Mutations in a minibinder against GMP synthase

The target is GMP synthase from a Cloacimonadota bacterium, possibly a single domain of it.

Target sequence: MLTDEFDWLELLGEWLRYFAKKHVPILGICFGHQIIAHAWGGKVLDNPNGIEVGTKQIDFRKEVKNDQLLKEYYPVINAQVSHVQSVITLPEDTIVLASSKQEPYQAFRIGENIWGLQFHPEFNADIIKKLIVSKDKKYPGKIDVDRLLAEVKETPESYSILRKFGEIVTSNS

Starting binder sequence: MDVQKAIKEVLKMAKLEDNDYGLIIDPRKIDGKKYFYIIFIDKDDGTKYIFRVDEKQNVKLLAKIN

Here is the predicted structure of the unmutated complex.
């Protein structure tokens, strides 16, 4: 039942909020970014700007210069992106760190140690090419597959975010 | 603890190249030992995977919940 799935997400939210009070660093990626936003009172709906998939430019706000995870990526990187839903309303305690043309909340932080990334730092170019094709099959006529495939490139700066998070985890332990 | 290496292993174990998913990375200290948990959530079918990574970089699947 959807009720059982809903209860699991609410329990996960309670778990995340508990460890946030303990200053444990937490990173949510894609659906994880959306779950974190929801757990702190945000709202997730279909992206009003449509499906975002492919290699995209991520523009960092000046606020990122004070962020322990993301400060070195100012002002811009490329990242692999694949999502249909978006955080539409952020929680009140949220600091927006980055955006793309189609997504105003590509990165955010809650408090000092809880990050959400809508983009996928763990993806490489091969993965995103497969996802572009898959999204076209699932949502026919919604994306320009040939253009998106032509724009794919490697995103090593985005990938390095995972190493930076690992460094934060190690030092906060 | 190498988060990049751990996520790479998780992605191989989940074999979910075509599905929308999310990750939550949740470090913990239990009985003086450091772990981090990777919660992998397949958005398309709702399956959740809970992985634990220890200080020696061993990745263990703890649960697969449909």
């Amino acid at each position: 039942m959807l009720t059982d799935e809903f209860d699991w997400l609410e329990l996960l939210g309670e778990w995340l909020r508990y460890f946030a009070k303990k200053h444990v660093p937490i990173l949510g990626i894609c659906f994880g970014h959306q779950i974190i936003a929801h757990a702190w009172g945000g709202k997730v709906l279909d992206n009003p700007n449509g499906i975002e998939v492919g290699t995209k430019q991520i523009d960092f706000r000046k606020e990122v210069k004070n962020d322990q995870l993301l400060k070195e990526y100012y002002p811009v990187i490329n990242a692999q992106v694949s999502h249909v839903q978006s955080v539409i309303t952020l929680p009140e305690d949220t600091i927006v760190l980055a955006s793309s043309k189609q997504e105003p909340y590509q990165a955010f932080r809650i408090g000092e140690n809880i990050w959400g990334l809508q983009f996928h730092p763990e993806f490489n170019a091969d993965i995103i090419k497969k996802l572009i094709v898959s999204k076209d099959k699932k949502y026919p006529g919604k994306i320009d597959v040939d253009r998106l495939l032509a724009e794919v490139k490697e995103t090593p700066e985005s990938y390095s975010i995972l190493r930076k998070f690992g460094e934060i985890v190690t030092s906060n332990s | 603890m190498d988060v990049q290496k751990a996520i790479k292993e998780v992605l191989k174990m989940a074999k979910l190249e075509d599905n929308d998913y999310g990750l939550i990375i949740d470090p913990r200290k239990i009985d003086g030992k450091k772990y981090f948990y990777i919660i992998f959530i397949d958005k398309d079918d709702g399956t959740k995977y809970i992985f634990r990574v220890d200080e020696k970089q061993n990745v263990k699947l703890l649960a697969k919940i449909n």

Every structure and effect described here is a prediction, and none rests on a binding measurement.

The first design carries the binder mutation D44->E and is disfavored by the calculation. In the starting binder, D44 sits in a loop and forms a salt bridge with target K138. Glutamate keeps the charge but only grazes that lysine, so the extra methylene probably carries the carboxylate out of position. The starting sequence remains the current lead.

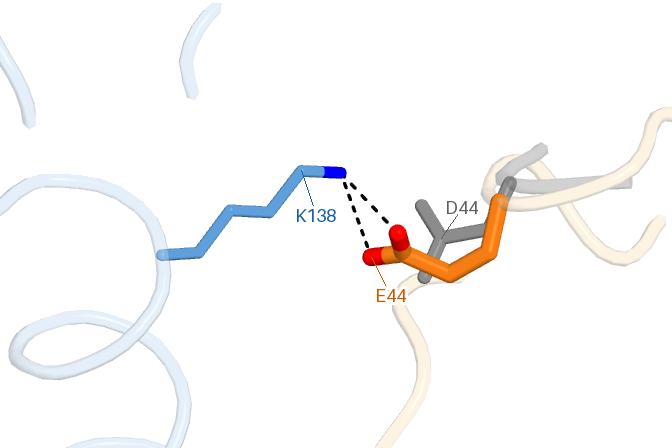
D44->E beside target K138, with the old side chain in gray, the new one in orange and the target residue in blue. In every panel, a dashed line is a polar contact in that particular model; the description keeps to bonds found in a majority of the models.

Design 2 combines Q4->W, K29->T, K43->T and K48->Y, which together are expected to reduce affinity sharply. Binder W4 gains contact with target E122 but leaves R163. In a binder loop, T43 gives up hydrogen bonds to target Q34 and Q85, though its backbone bonds to target M1. Binder Y48 loses the salt bridge to target E5, and position 29 stays out of contact. The lost polar interactions may outweigh the new packing, but no mutation can be singled out.

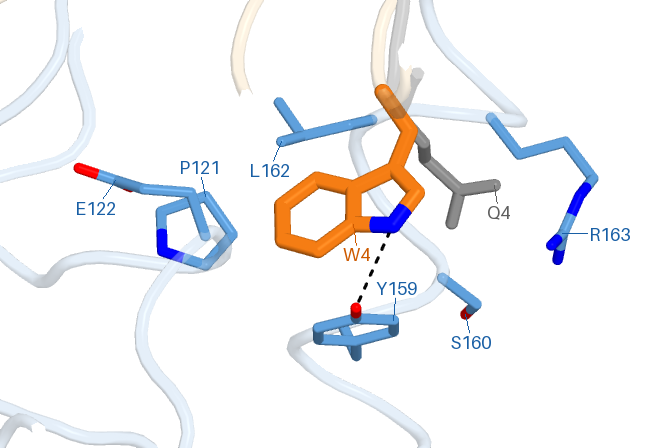
Q4->W with target E122, Y159, L162 and R163.

With I24->A and R28->G, both in the binder's first strand, design 3 is strongly disfavored by the calculation. In the current lead, I24 nestles among target L12, L16, G32 and I35, while R28 lies against target W15 and F19. The mutant cannot be placed reliably, so its contacts are unknown. Both mutations remove packing surface, and glycine may also loosen the strand, which pairs with the target backbone.

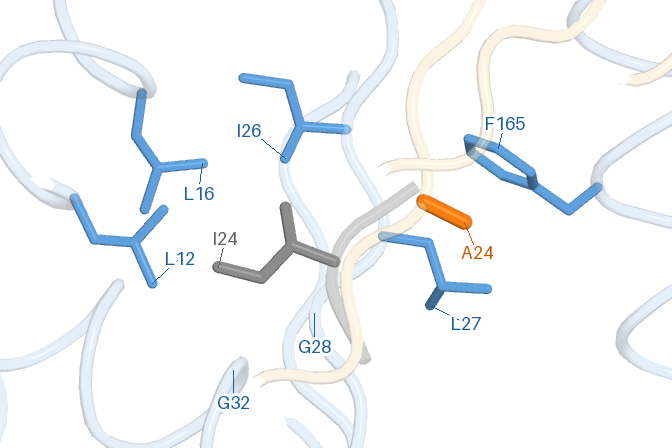
I24->A among target L12, L16, I26, G32 and F165.

Design 4 introduces M1->S, V3->P, K34->F and K43->R, and predicted affinity is essentially unchanged. The binder docks differently, however. Its position 3 moves from target L162 and G166 to E14 and W15, position 34 from target S173 to E5, W8 and F31, and position 43 from the target F31 region to V169. Binder S1 makes no lasting contact. The tie therefore says little about these residues in the original arrangement, and none is kept.

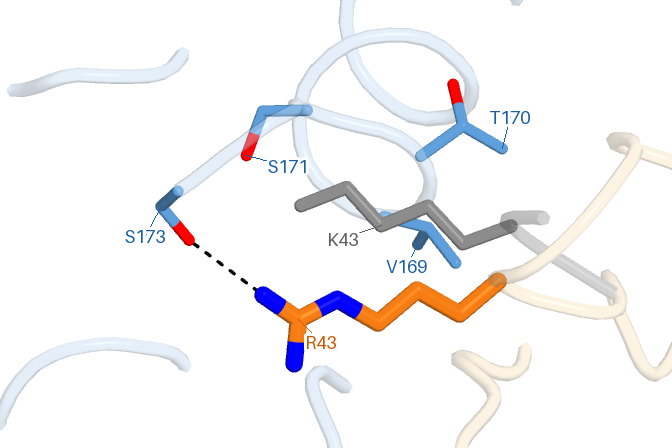
K43->R near target V169, T170 and S173, with the old binder superimposed on the new pose.

Design 5 makes I41->V in the binder's second strand, a mutation expected to reduce affinity. Valine still meets target F31 and also touches target W8, while binder V3 loses contact with target G166. The local contacts do not explain the decline, although a smaller side chain may fill this hydrophobic site less well.

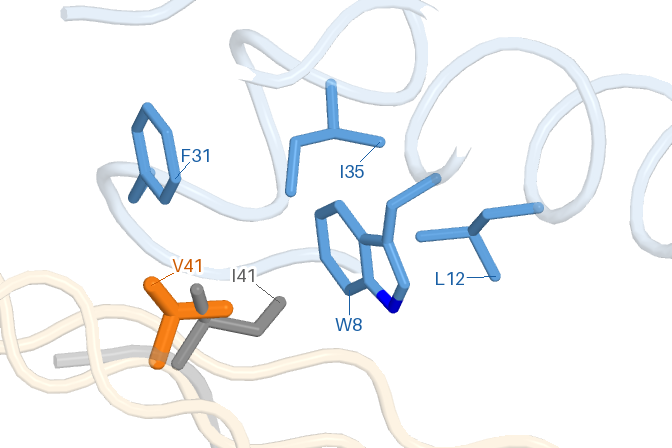
I41->V with target W8, L12, F31 and I35.

Q4->I, in the binder's first helix, gives design 6, which the calculation disfavors. Isoleucine keeps the packing against target Y159 and L162, but loses contact with R163 and cannot reproduce glutamine's hydrogen bond to the Y159 backbone. Binder K8 gains a hydrogen bond to target Y159 and binder F36 reaches target V169, apparently without making up the difference.

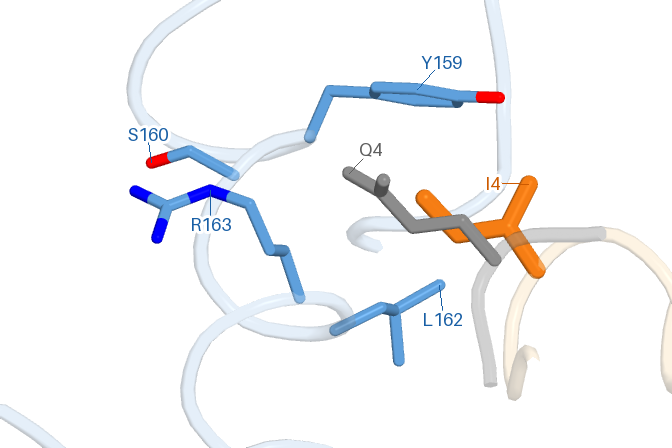
Q4->I beside target Y159, S160, L162 and R163.

Design 7 pairs I41->L with T47->I and is expected to enhance affinity. Where binder I41 rested on target F31 alone, leucine spans target W8, F31 and I35. Binder I47, in the third strand, has no persistent partner, as was true of threonine. Elsewhere, binder I65 gains target W8 and binder I24 loses target I35. Leucine's shape plausibly suits this nonpolar patch, though I47 could contribute through the fold. This design becomes the current lead.

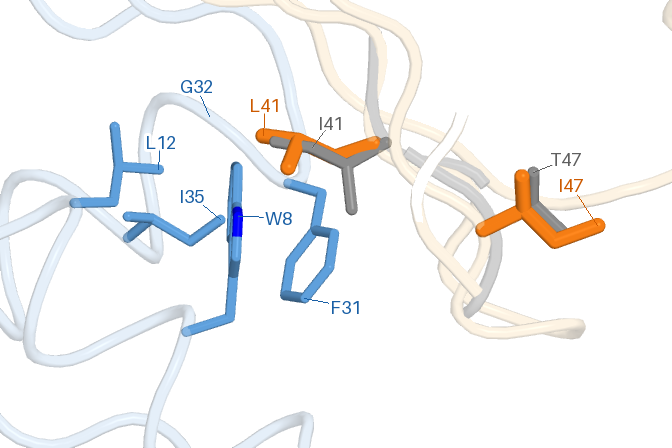
I41->L and T47->I with target W8, L12, F31 and I35.

Design 8 adds K43->I, and a large reduction in affinity is expected. Binder K43 lies against target F31 and Q85 and hydrogen-bonds to target Q34 and Q85, whereas isoleucine retains only the F31 contact. The site seems to suit a long side chain that offers a nonpolar stem to the ring and a polar tip to the glutamines.

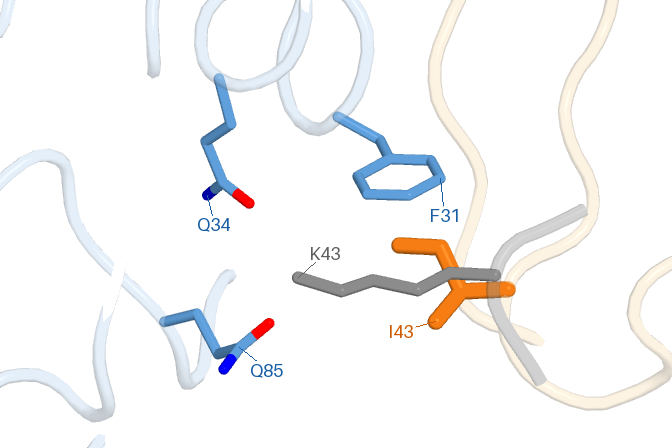
K43->I next to target F31, Q34 and Q85.

G22->Y, I39->R, K43->L and N66->F make up design 9, which the calculation heavily disfavors. No dependable docking emerges, so only the old contacts offer clues. Binder G22 skims target I29, F31 and G32, where a tyrosine may not fit. Binder I39 rests on target W8, and arginine would bring a charge to that nonpolar contact. Leucine removes the polar tip of binder K43, while binder N66 had no regular partner. The individual effects cannot be separated.

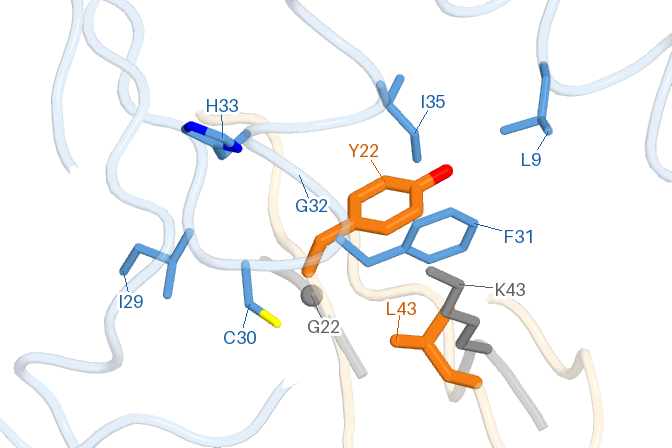
G22->Y and K43->L near target I29, F31 and G32, with the variant superimposed on the earlier design's pose.

Design 10, with V3->W, I24->L, D26->S and R28->H, is expected to reduce affinity. Locally, little looks amiss. Binder W3 and S26 gain hydrogen bonds to the target backbone at L162 and P25, respectively, binder L24 adds target L12 and I36, and binder H28 keeps target F19. However, binder Q4 loses target L162 and R163, and binder I7 also leaves L162. One possibility is that the bulky tryptophan displaces the helix.

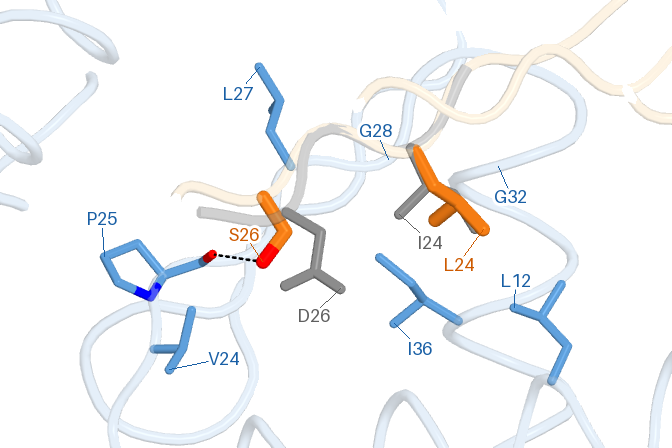
I24->L and D26->S with target L12, V24, P25, G32 and I36.

Design 11 combines K15->G with the reversal L41->I and is disfavored by the calculation. Binder loop position 15 does not engage the target in either form, and I41 here touches the same target residues as leucine. Binder I65 loses target W8, while binder I24 regains target I35. The result agrees with a preference for leucine at position 41, although added flexibility from glycine could also be responsible.

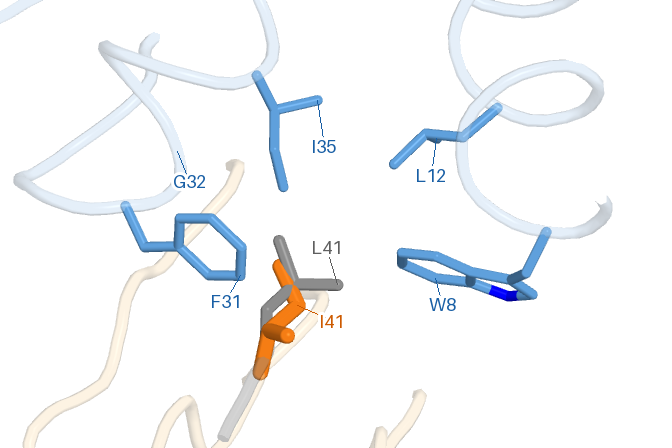
L41->I among target W8, L12, F31 and I35.

For design 12, carrying Y21->W and K43->Y, reduced affinity is expected. Binder Y21, in a loop, lies against target H120 and F123 and hydrogen-bonds to E122. Tryptophan keeps only the F123 contact. Binder Y43 preserves the interactions with target F31 and Q85 but not the bond to Q34. At both positions, extra aromatic bulk appears to be a poor trade for a hydrogen bond.

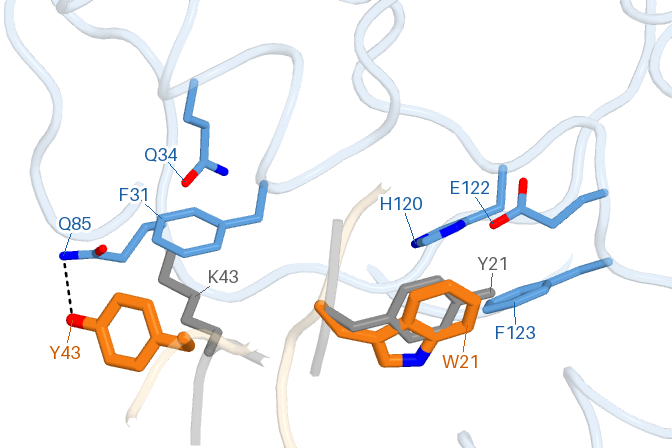
Y21->W and K43->Y with target F31, Q34, Q85, H120, E122 and F123.

R28->F is the sole mutation in design 13, and the calculation strongly disfavors it. Binder R28 leans on target F19, whereas phenylalanine finds no stable contact. Arginine's reach and flexibility, perhaps helped by the attraction between a cation and an aromatic ring, may allow an interaction that the rigid phenyl group cannot make.

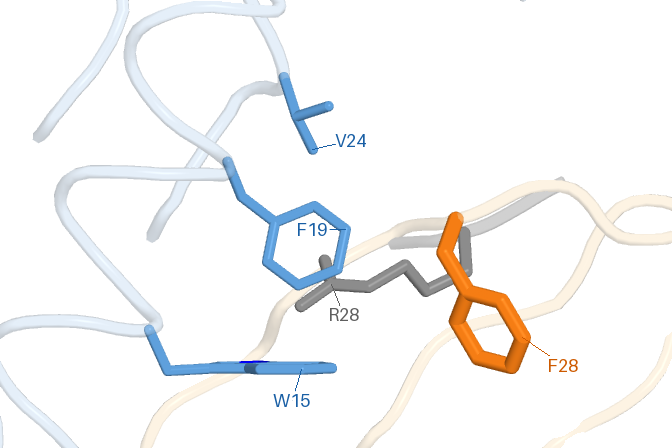
R28->F near target W15, F19 and V24.

D26->H is the sole mutation in design 14, and the calculation favors it. In the binder's first strand, aspartate only brushes target V24 and I26. Histidine settles against target W15, F19 and I26 and hydrogen-bonds to W15. A largely neutral ring probably suits these nonpolar surroundings better than a carboxylate. Binder V3, I24 and I47 also gain packing, while the salt bridges from binder D44 and K48 disappear, suggesting that they are dispensable. This is now the current lead.

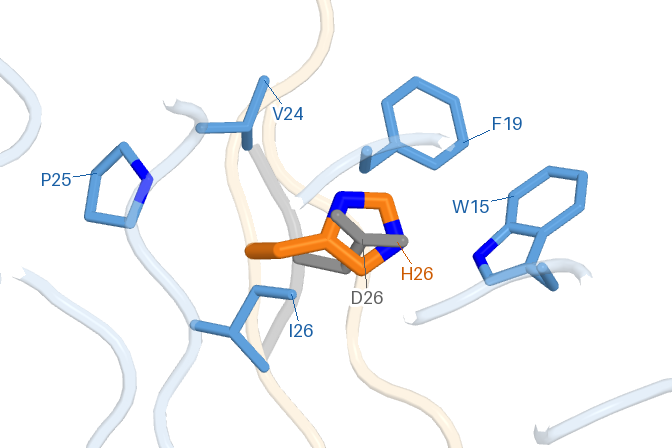
D26->H with target W15, F19, V24 and I26.

Design 15 brings in I7->V, A14->V, P27->Y and N58->K, a set expected to enhance affinity. Unlike proline, binder Y27 has a backbone NH, and it forms a backbone hydrogen bond with target P25, extending the strand pairing. It leaves target V24 but keeps V169, reaches T170 and S173, and hydrogen-bonds to S173. Binder V7 retains target E122 and L162, and positions 14 and 58 remain off the interface. Binder Q4 and H26 lose their hydrogen bonds, so those seem not to be essential. The tyrosine is a plausible source of the gain, but it is not tested alone. All four mutations pass into the current lead.

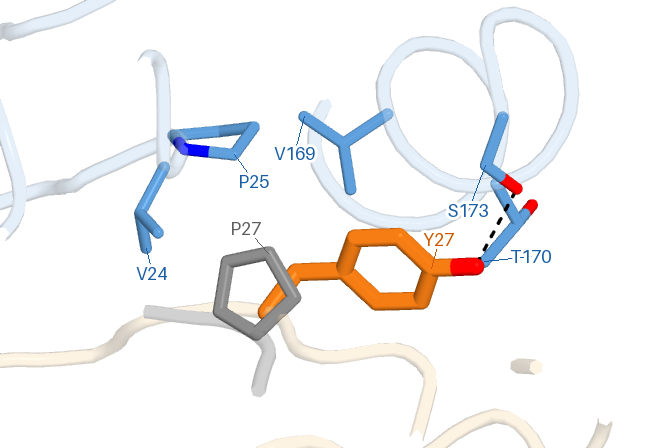
P27->Y with target V24, P25, V169, T170 and S173.

With E17->L and Y21->M, design 16 is neither favored nor disfavored by the calculation. Binder M21 keeps target F123 but loses the contact with H120 and the hydrogen bonds to E122 and the F31 backbone. Binder loop position 17, previously just grazing target L131, now bonds through its backbone to target S134. The gain may offset the losses, or tyrosine may matter less than its contacts suggest. The current lead stays.

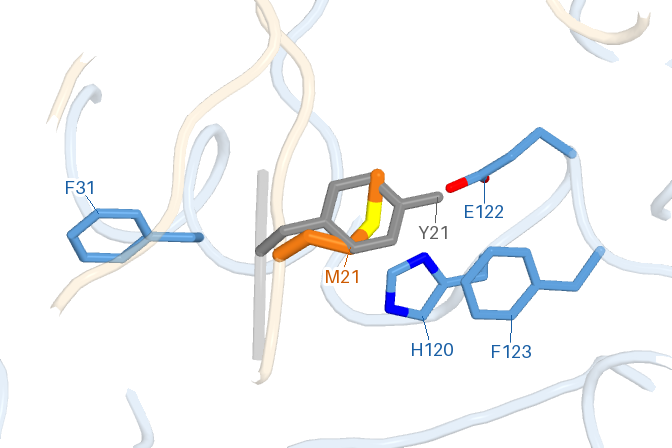
Y21->M beside target F31, H120, E122 and F123.

Design 17 contains Q4->E, V7->I, H26->E and Y27->P and is expected to reduce affinity greatly. Binder P27 forfeits the backbone bond to target P25 and the reach to T170 and S173. Binder E26 hydrogen-bonds to target W15 but loses histidine's packing. In the helix, binder E4 leaves target L162, while I7 keeps the same partners as valine. The blame cannot be divided, but the pattern supports a role for rings at binder positions 26 and 27.

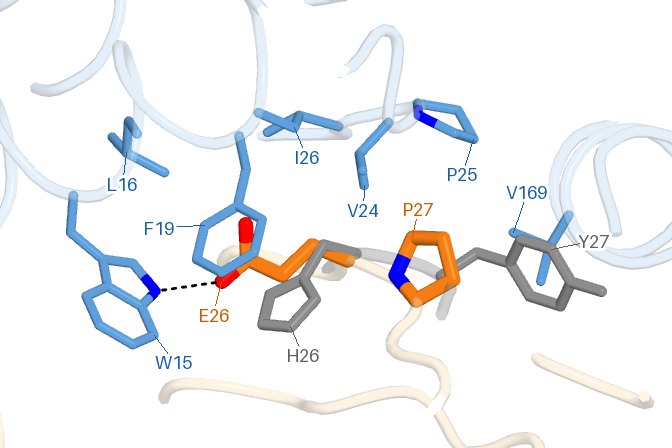
Y27->P and H26->E with target W15, V24, P25, I26 and V169.

D2->K and F36->Y give design 18, which is disfavored by the calculation. Binder D2 touches target R163, but lysine does not, possibly because like charges repel. In the second strand, binder F36 covers target F165, G166, V169 and T170. Tyrosine hydrogen-bonds to the G166 backbone yet stays packed only against V169, and binder K34 loses its hold on target T170. Accommodating the hydroxyl may cost more than the gains elsewhere return. Neither mutation is kept.

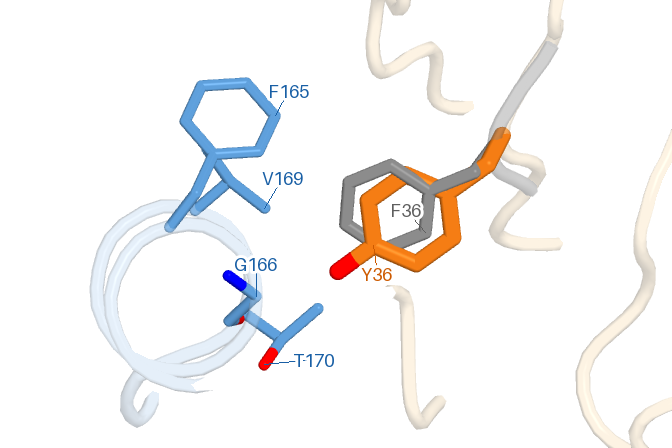
F36->Y against target F165, G166, V169 and T170.

The best design overall is design 15, which carries I7->V, A14->V, D26->H, P27->Y, I41->L, T47->I and N58->K. The calculation strongly favors it over the starting binder and models its interface with confidence.

Final binder sequence: MDVQKAVKEVLKMVKLEDNDYGLIIHYRKIDGKKYFYIIFLDKDDGIKYIFRVDEKQKVKLLAKIN

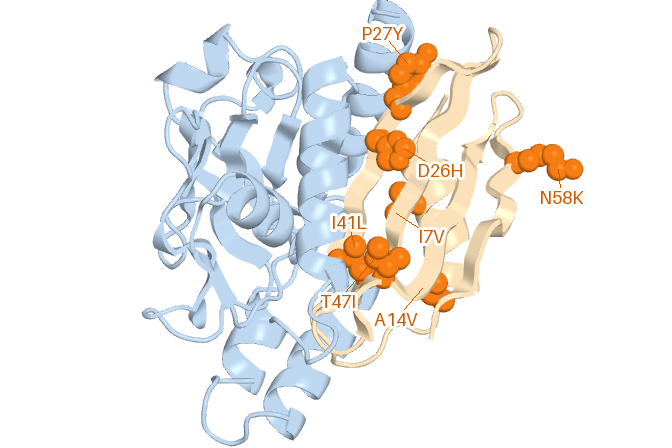
The whole final complex, with the target in pale blue, the binder in pale orange and the side chains that differ from the start as orange spheres.

Against this target, the predictions favor a binder strand whose positions 23, 25 and 27 pair with the backbone of target I29, L27 and P25. Along that strand they favor a sizeable aliphatic residue at 24, histidine at 26 against target W15, and arginine at 28 against target F19. Tyrosine is preferred to proline at 27, although the evidence at 24 and 27 comes from combined mutations. Around target F31, the preferred binder residues are leucine at 41 and a long, polar-tipped lysine at 43, even though the lysine's hydrogen bonds are absent from the final model. Binder V3, Q4 and V7 cover target L162, binder F36 covers the surface around target V169, and binder Y21 meets target F123, where methionine may also serve.

The predictions argue against acidic residues at binder position 26, short or purely nonpolar ones at 43, isoleucine at 4, phenylalanine at 28, valine at 41 and glutamate at 44. With less certainty, they also discourage truncating position 24, adding bulk at 22 or placing a charge at 39. On the whole, they favor continuous strand pairing and close nonpolar packing over an added hydrogen bond that comes at the expense of packing.